The target is a bacterial ubiquitin-like domain-containing protein.

Target sequence: MRVVSVEIEDVTGAKRQRADIPDDIPLKRVLTALVTKMKLPAVSPSGSPLNYQLHHKASGRSLSESDTLSNAGIRDGAVLKIHPVVVAG

Starting nanobody, numbered sequentially rather than by an antibody scheme: EVQLVESGGGLVQAGGSLRLFCAASGFELFIESMAWLRQAPGKRREWVALIRINNRAEYAKSVKDRFTISRDNAKNTVSLQMNSLKPEDTAIYFCAKGDSNFGKRPESWGQGTQVTVSS

Predicted starting complex, target first:
């Protein structure tokens, strides 16, 4: 198991937090852990449930929830943006 | 929401062994450094063991080679195996949550579990 050190940036750029993440954990689980660690809201201001996505900031690439940091080629020092997405019915 | 619950403490004779457990809820253990601290009556709380996200462990000199910290990310638990116990090990033991650069003050800890080692 390797640990990758990344910077996690919220959609506004106002919150930026360093995170050390095992590179073999599915990103779905990593997102759940990051939402808790960064105290991100679970619902929009209108009450709709939120999910989150990760984007690699330098490339603009959206990362799949079924990937790992290893499979996605994310290396130490990467900046990942964490974006809320409203859950559609 | 975040809770840490220690268990496994008790009374044991010197030279004996105990295994402490820490159940974590409200957060994912795999993204955290975790530690055991202890506090004897009238003394300052001291760190005992630290386990990093990559599972590397560090120990206070007084417990090295006698205590082993481990984690189970699937069960969201941390444990401390304590062998060759001495009366000096008598203390309340606390499980603590910190970041990857766990320093002088953990972010949160449990209520603790009492370990008493008799001669």
């Amino acid at each position: 198991m390797r640990v990758v050190s990344v910077e996690i940036e919220d959609v506004t750029g106002a919150k930026r937090q360093r995170a050390d993440i095992p590179d073999d954990i599915p990103l779905k689980r990593v997102l759940t852990a990051l939402v808790t660690k960064m105290k991100l809201p679970a619902v929009s201001p209108s009450g709709s449930p939120l999910n989150y996505q990760l984007h690699h900031k330098a490339s603009g690439r959206s990362l799949s929830e079924s990937d790992t940091l290893s499979n996605a080629g994310i290396r130490d020092g990467a900046v990942l943006k964490i974006h809320p997405v409203v859950v559609a019915g | 929401e975040v809770q840490l619950v220690e268990s496994g403490g008790g009374l044991v004779q010197a030279g004996g062994s105990l295994r402490l457990f820490c159940a974590a809820s409200g957060f994912e253990l795999f993204i955290e450094s975790m530690a055991w601290l202890r506090q004897a009556p009238g003394k300052r709380r001291e760190w005992v063991a630290l386990i990093r996200i990559n599972n590397r462990a560090e120990y206070a000199k007084s417990v090295k080679d006698r205590f082993t910290i481990s984690r189970d990310n699937a069960k969201n638990t941390v444990s401390l195996q304590m062998n060759s116990l001495k009366p000096e090990d008598t203390a309340i033991y606390f499980c603590a949550k910190g970041d990857s650069n766990f320093g002088k003050r953990p972010e949160s800890w449990g209520q603790g579990t009492q370990v008493t080692v008799s001669s």

All structures were computed, and each effect came from comparing predicted interfaces, not from measurement.

## Variant 1: F30M

The F30M variant was predicted to bind far worse than the starting design, which remained the template. In the binder's CDR1, F30 had rested against target P22, I25, R29, V30 and A33, a largely nonpolar patch spanning strand, loop and helix. With methionine, the nanobody could not be placed reliably. Methionine is also hydrophobic, so the loss may reflect shape: a thin, flexible chain replaced a broad, rigid ring.

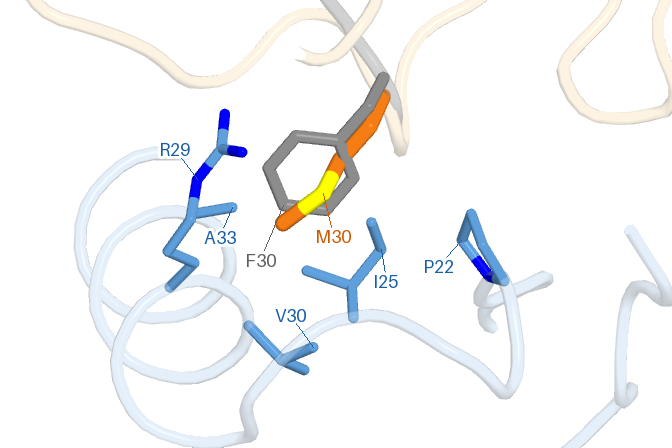
F30M is shown with target P22, I25, R29, V30 and A33, with the old side chain gray, the new one orange and target residues blue. These views use one predicted model apiece and draw its polar contacts as dashes; the description keeps to bonds found in a majority of the models.

## Variant 2: F27Y, F30R and S100V

In predicted binding, the variant carrying F27Y, F30R and S100V fell far short of the template. Binder F27 in CDR1 and S100 in CDR3 had made no consistent contact, and the variant had no dependable pose. Arginine at position 30 was the natural suspect, since it would bring positive charge to a nonpolar patch beside target R29, but its effect was not isolated.

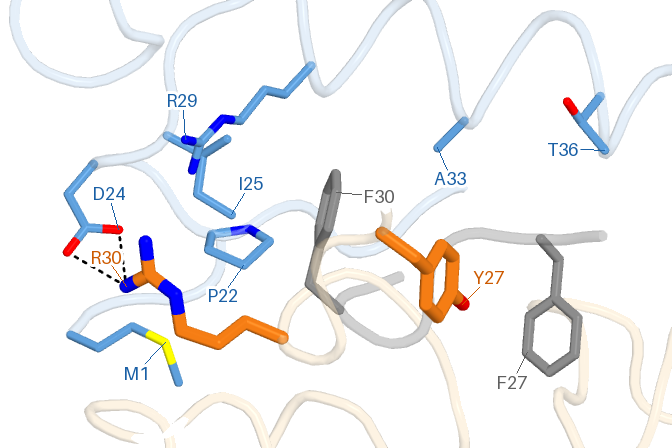
F30R and F27Y are shown with target residues including P22, I25, R29 and A33.

## Variant 3: F30I

Relative to the template, F30I made the modelled interaction weaker. The ring's contacts, from target P22 across to A33, gave way to an uncertain binding geometry. Isoleucine is nonpolar, but it is shorter and branches right next to the backbone, which may have kept it from fitting this patch.

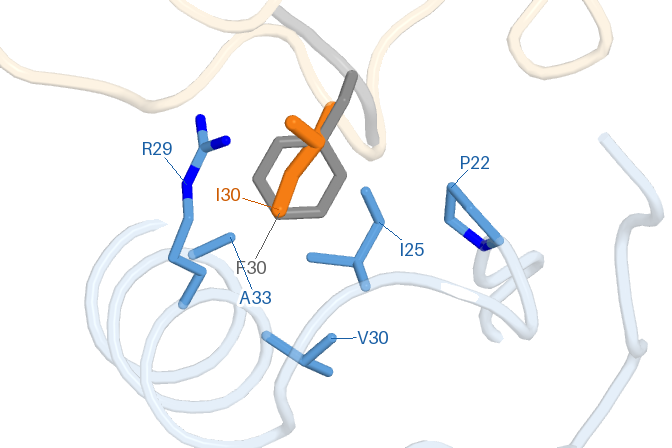
F30I is shown with target P22, I25, R29, V30 and A33.

## Variant 4: S100D

In the presence of S100D, predicted binding appeared essentially unaffected, and the template kept its serine. Neither side chain at this CDR3 position engaged the target consistently, which probably explains why the added charge mattered so little.

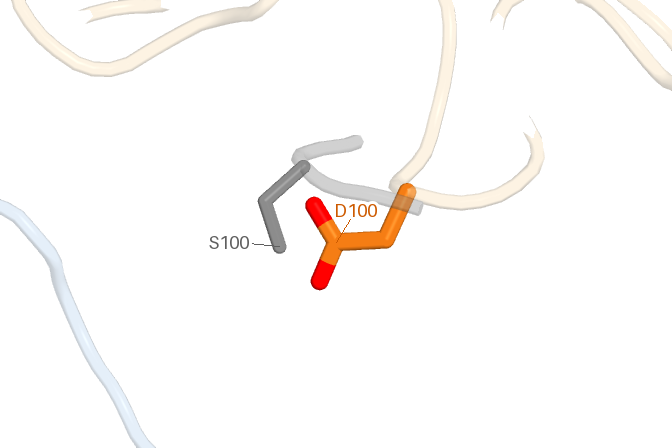
S100D is shown with the old binder laid onto the new pose and no target residue near enough to draw.

## Variant 5: F30Y, I31Q and N54F

For predicted binding, F30Y, I31Q and N54F together were highly detrimental. Next to F30, binder I31 had lain against A33, L34 and K37 of the target helix, while N54 in CDR2 had met target V3. No reliable arrangement emerged for the variant. Adding polar groups at two nonpolar contacts may have been costly, as may the bulk at position 54, and the effects could not be separated.

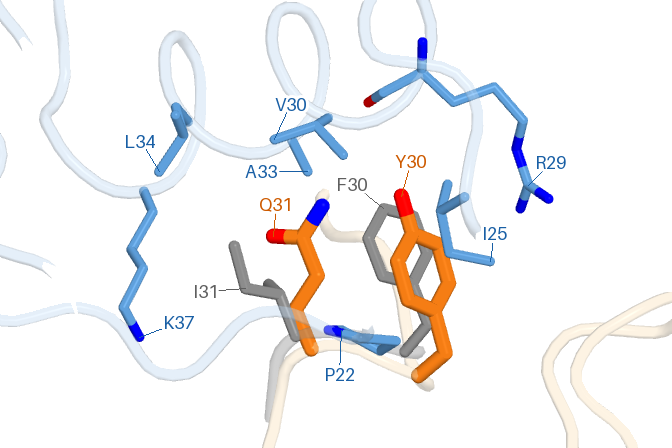
F30Y and I31Q are laid onto the template's pose, with target P22, I25, R29, V30, A33, L34 and K37.

## Variant 6: N54D

Under N54D, computed binding was about the same, and the substitution was not kept. Aspartate leaned on target V3 as asparagine had. The two are nearly identical in shape, and this CDR2 contact seemed indifferent to the charge.

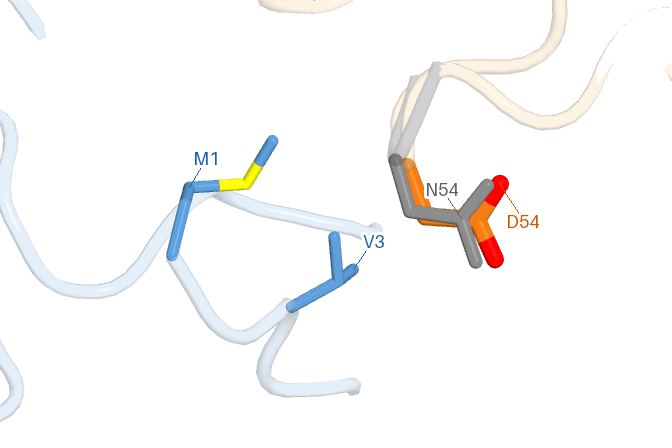
N54D is shown with target M1 and V3.

## Variant 7: I53V

The I53V variant was predicted to bind far better, and it became the template. Binder I53 in CDR2 had sat against the target's strand residues V3, D20 and P22, and valine kept the same partners, so the contacts alone did not explain the gain. Valine retains the branching of isoleucine with one carbon fewer, which may have let the loop settle more comfortably against the strands.

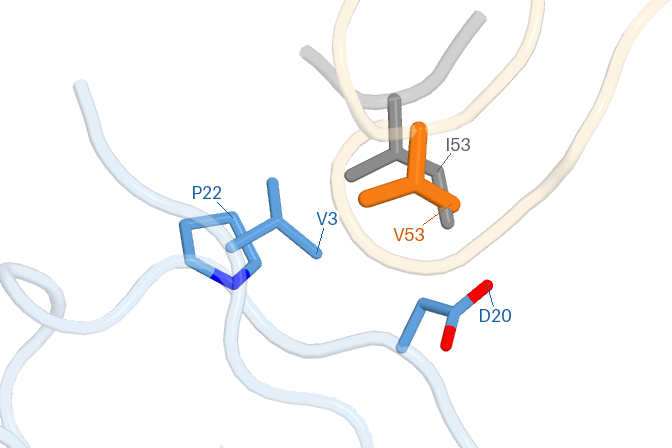
I53V is shown with target V3, D20 and P22.

## Variant 8: L29I, F30L and G103I

With L29I, F30L and G103I, the variant underperformed the template in modelled binding and was set aside. Of the patch that F30 had covered, leucine reached only target R29. Binder N73 gained a backbone hydrogen bond to that same arginine, while binder positions 29 and 103 had no consistent contact before or after. The reduced packing could account for the decline, but any of the three substitutions might have contributed to it.

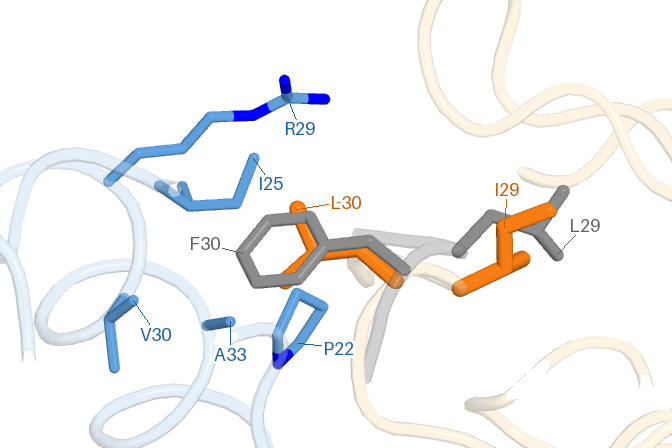
F30L and L29I are shown with target P22, I25, R29, V30 and A33.

## Variant 9: E28D, N54S and G98I

Relative to the template, E28D, N54S and G98I made the predicted interaction stronger, and all three were carried forward alongside V53. In CDR1, E28 had formed a salt bridge with target R29 and touched A33; the shorter aspartate kept only the A33 contact. Binder S54 still met target V3, and position 98 in CDR3 had no persistent contact as either glycine or isoleucine.

The contacts did not explain a gain that came despite a lost salt bridge. Replacing glycine may have stiffened the base of CDR3, but none of the three substitutions was tried alone.

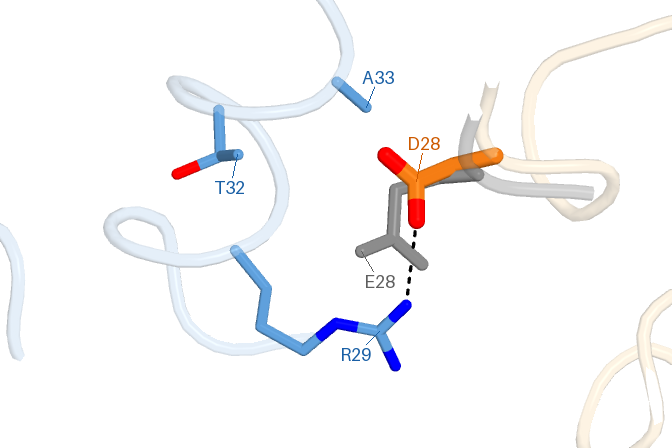
E28D is shown with target R29, T32 and A33.

## Variant 10: I31V, V53L and S54Y

In the presence of I31V, V53L and S54Y, computed binding appeared greatly diminished. In the template, binder I31 touched target I21, A33, L34 and K37, V53 lay against V3, D20 and P22, and S54 also met V3. The variant could not be positioned with confidence. Shortening one side chain against the helix while enlarging two against the strands may have spoiled the fit between the surfaces.

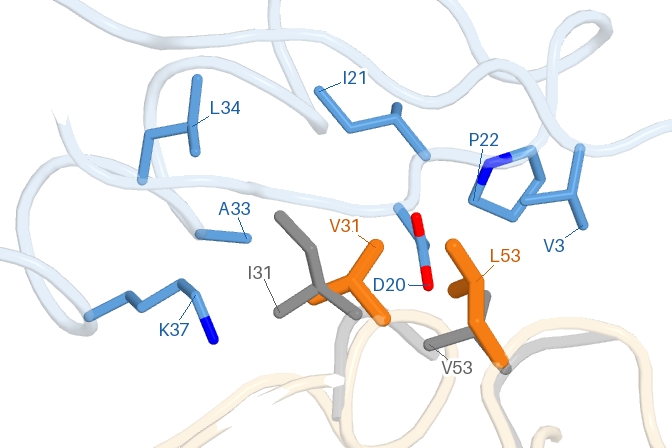
V53L and I31V are laid onto the template's pose, with target V3, D20, I21, P22, A33, L34 and K37.

## Variant 11: S100Q

For predicted binding, S100Q was roughly neutral, and serine stayed. Unlike in the starting design, binder S100 in this template made hydrogen bonds to target Q17 and the backbone of R18. Glutamine lost them and found no lasting replacement. Those bonds probably contributed little, as is common where water can satisfy the same groups.

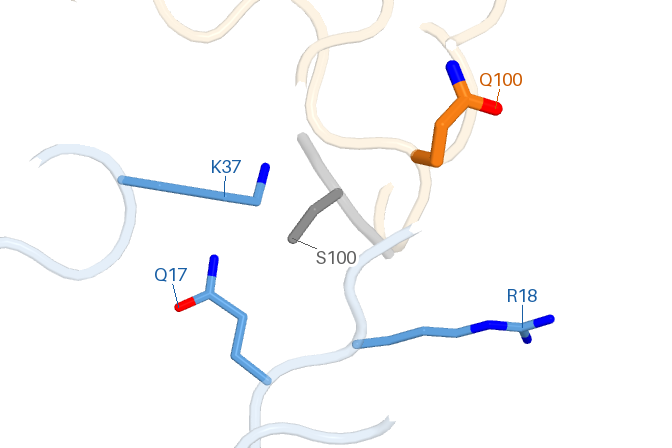
S100Q is shown with target Q17, R18 and K37.

## Variant 12: D28L, F30H and I31V

Under D28L, F30H and I31V, modelled binding was far worse. All three original CDR1 residues had touched target A33, with F30 and I31 also covering the surface around it, and the variant gave no trustworthy pose. A smaller, more polar ring beside a shortened residue 31 could have weakened that packing, though a cost from D28L could not be excluded.

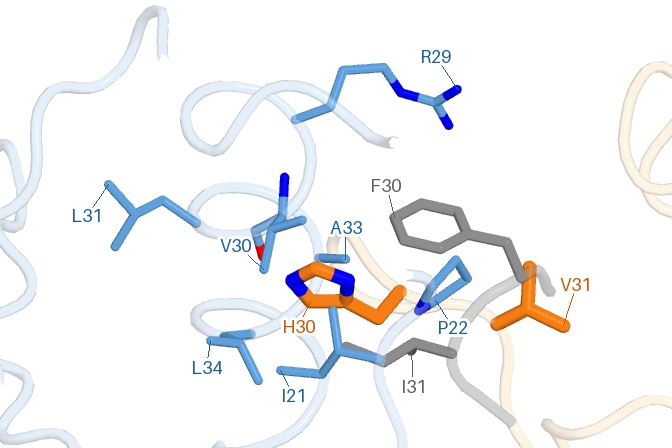
F30H and I31V are laid onto the template's pose, with target residues including I21, P22, R29, A33 and L34.

## Variant 13: G26M, F30Y and I31G

The variant with G26M, F30Y and I31G was predicted to bind far worse, and its placement was unresolved. Binder G26 had only grazed target T36, whereas F30 and I31 had been central to the interface. Glycine removed the side chain that reached target I21 and the helix, and tyrosine added a hydroxyl that may be hard to bury. Either could have hurt, as could the new bulk at position 26.

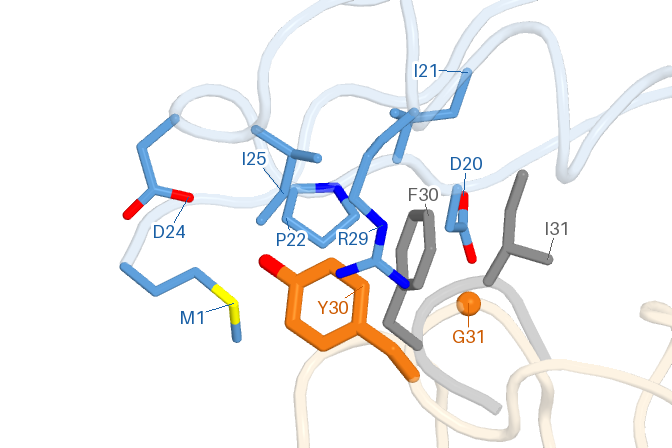
F30Y and I31G are laid onto the template's pose, with target residues including D20, I21, P22, I25 and R29.

## Variant 14: F30L

The F30L variant's predicted binding paralleled that of the template, which kept phenylalanine. Leucine held on to target P22, I25 and R29 but lost V30 and A33, so an aromatic ring was apparently not essential. Like phenylalanine, leucine is nonpolar and branches one carbon farther out than isoleucine, which may suit this patch. Isoleucine and methionine, however, were tried on an earlier template, as was the poorer combination containing F30L.

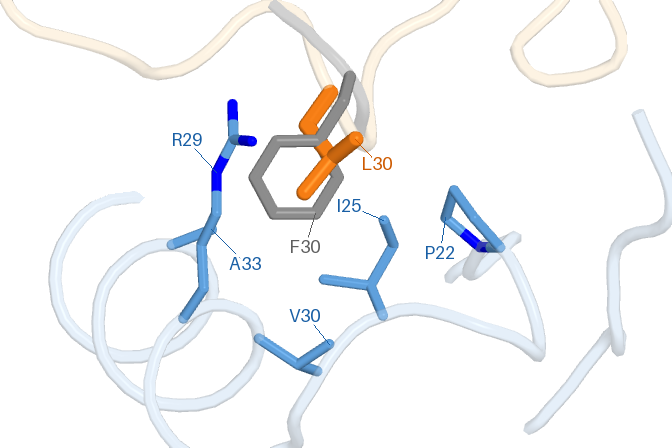
F30L is shown with target P22, I25, R29, V30 and A33.

## Variant 15: I31L

Relative to the template, I31L made the computed interaction weaker. Leucine retained target I21, A33 and L34 but no longer reached K37. Since the two side chains are isomers, the result pointed to shape, with isoleucine perhaps better placed to lie along the nonpolar stem of the lysine.

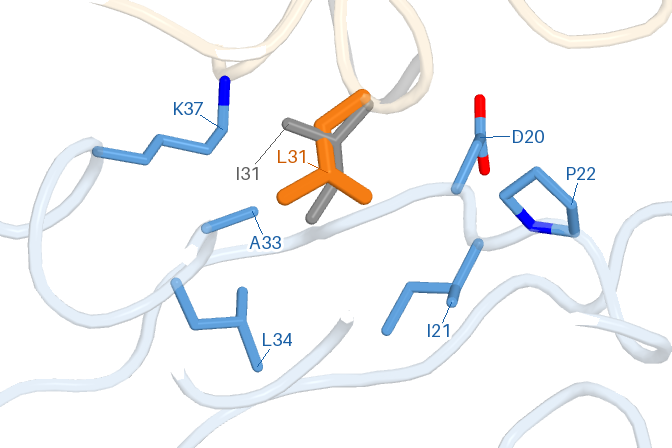
I31L is shown with target D20, I21, P22, A33, L34 and K37.

## Variant 16: D28P, N55G and F102D

In the presence of D28P, N55G and F102D, predicted binding appeared little changed, and none was adopted. Proline kept the contact with target A33 and added T36. Glycine at binder position 55 gave up a glancing contact with target M1, and position 102 in CDR3 made no stable contact either way. Binder I31 also lost its packing against target I21 and L34, so gains and losses may have offset each other.

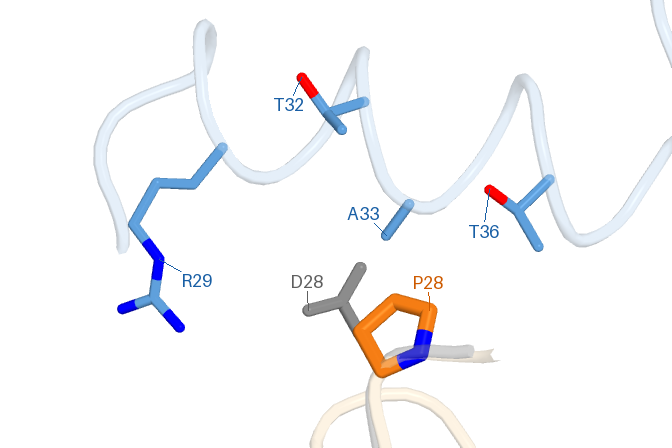
D28P is shown with target R29, T32, A33 and T36.

## Variant 17: F30Y, V53L and S100H

For modelled binding, F30Y, V53L and S100H together were strongly detrimental. Binder F30 and V53 had both met target P22, and S100 had bonded to Q17 and R18; the variant had no convincing pose. Because those bonds had seemed dispensable with S100Q, crowding or added polarity around P22 was the likelier cause, though this remained an inference.

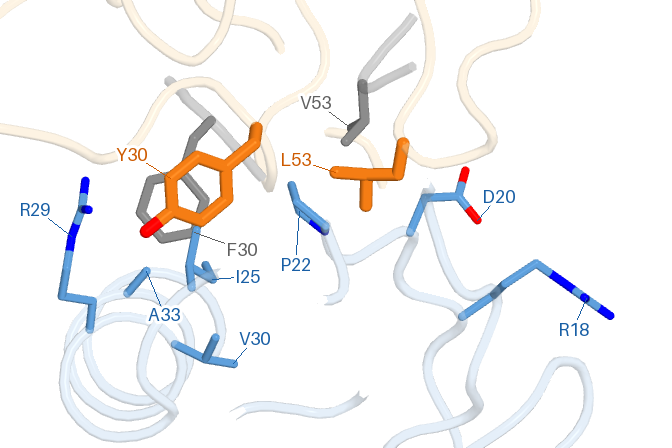
F30Y and V53L are shown with target R18, D20, P22, I25, R29, V30 and A33.

## The final design and what the target wants

The best design was variant 9, carrying E28D, I53V, N54S and G98I. It was predicted to bind far better than the start, and its interface was modelled with moderate confidence.

Final sequence: EVQLVESGGGLVQAGGSLRLFCAASGFDLFIESMAWLRQAPGKRREWVALIRVSNRAEYAKSVKDRFTISRDNAKNTVSLQMNSLKPEDTAIYFCAKIDSNFGKRPESWGQGTQVTVSS

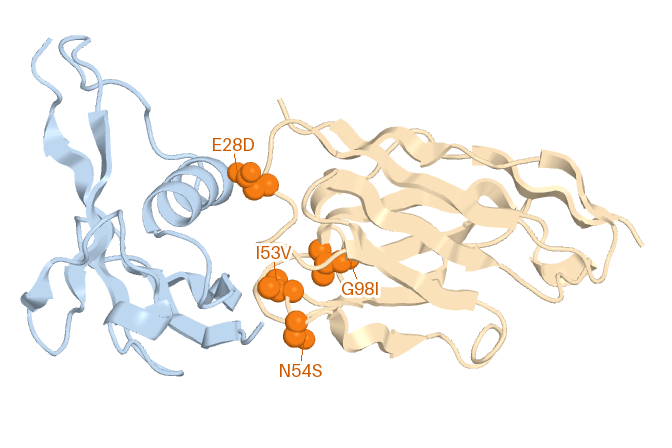
The final complex is shown with the target pale blue, the binder pale orange and the side chains that differ from the start as orange spheres.

The predictions favored a nonpolar core of well-fitted side chains at binder positions 30, 31 and 53. Position 30 suited phenylalanine against target P22, I25 and the helix, with leucine tolerated in the final template. Position 31 preferred isoleucine, reaching from target I21 to K37. Position 53 preferred valine against target V3, D20 and P22, the only gain traced to a single substitution.

Around that core, binder E32 kept a salt bridge to target K37, although its importance was never tested. Position 28 did not appear to need its own salt bridge, position 54 accepted small polar residues, and position 100 tolerated the polar replacements tried singly.

The predictions argued against methionine or isoleucine at position 30 and leucine at position 31. Every combination that put a more polar residue at 30, a smaller or polar one at 31, leucine at 53 or an aromatic ring at 54 also fared much worse, so these are worth avoiding even though their individual costs remain unknown.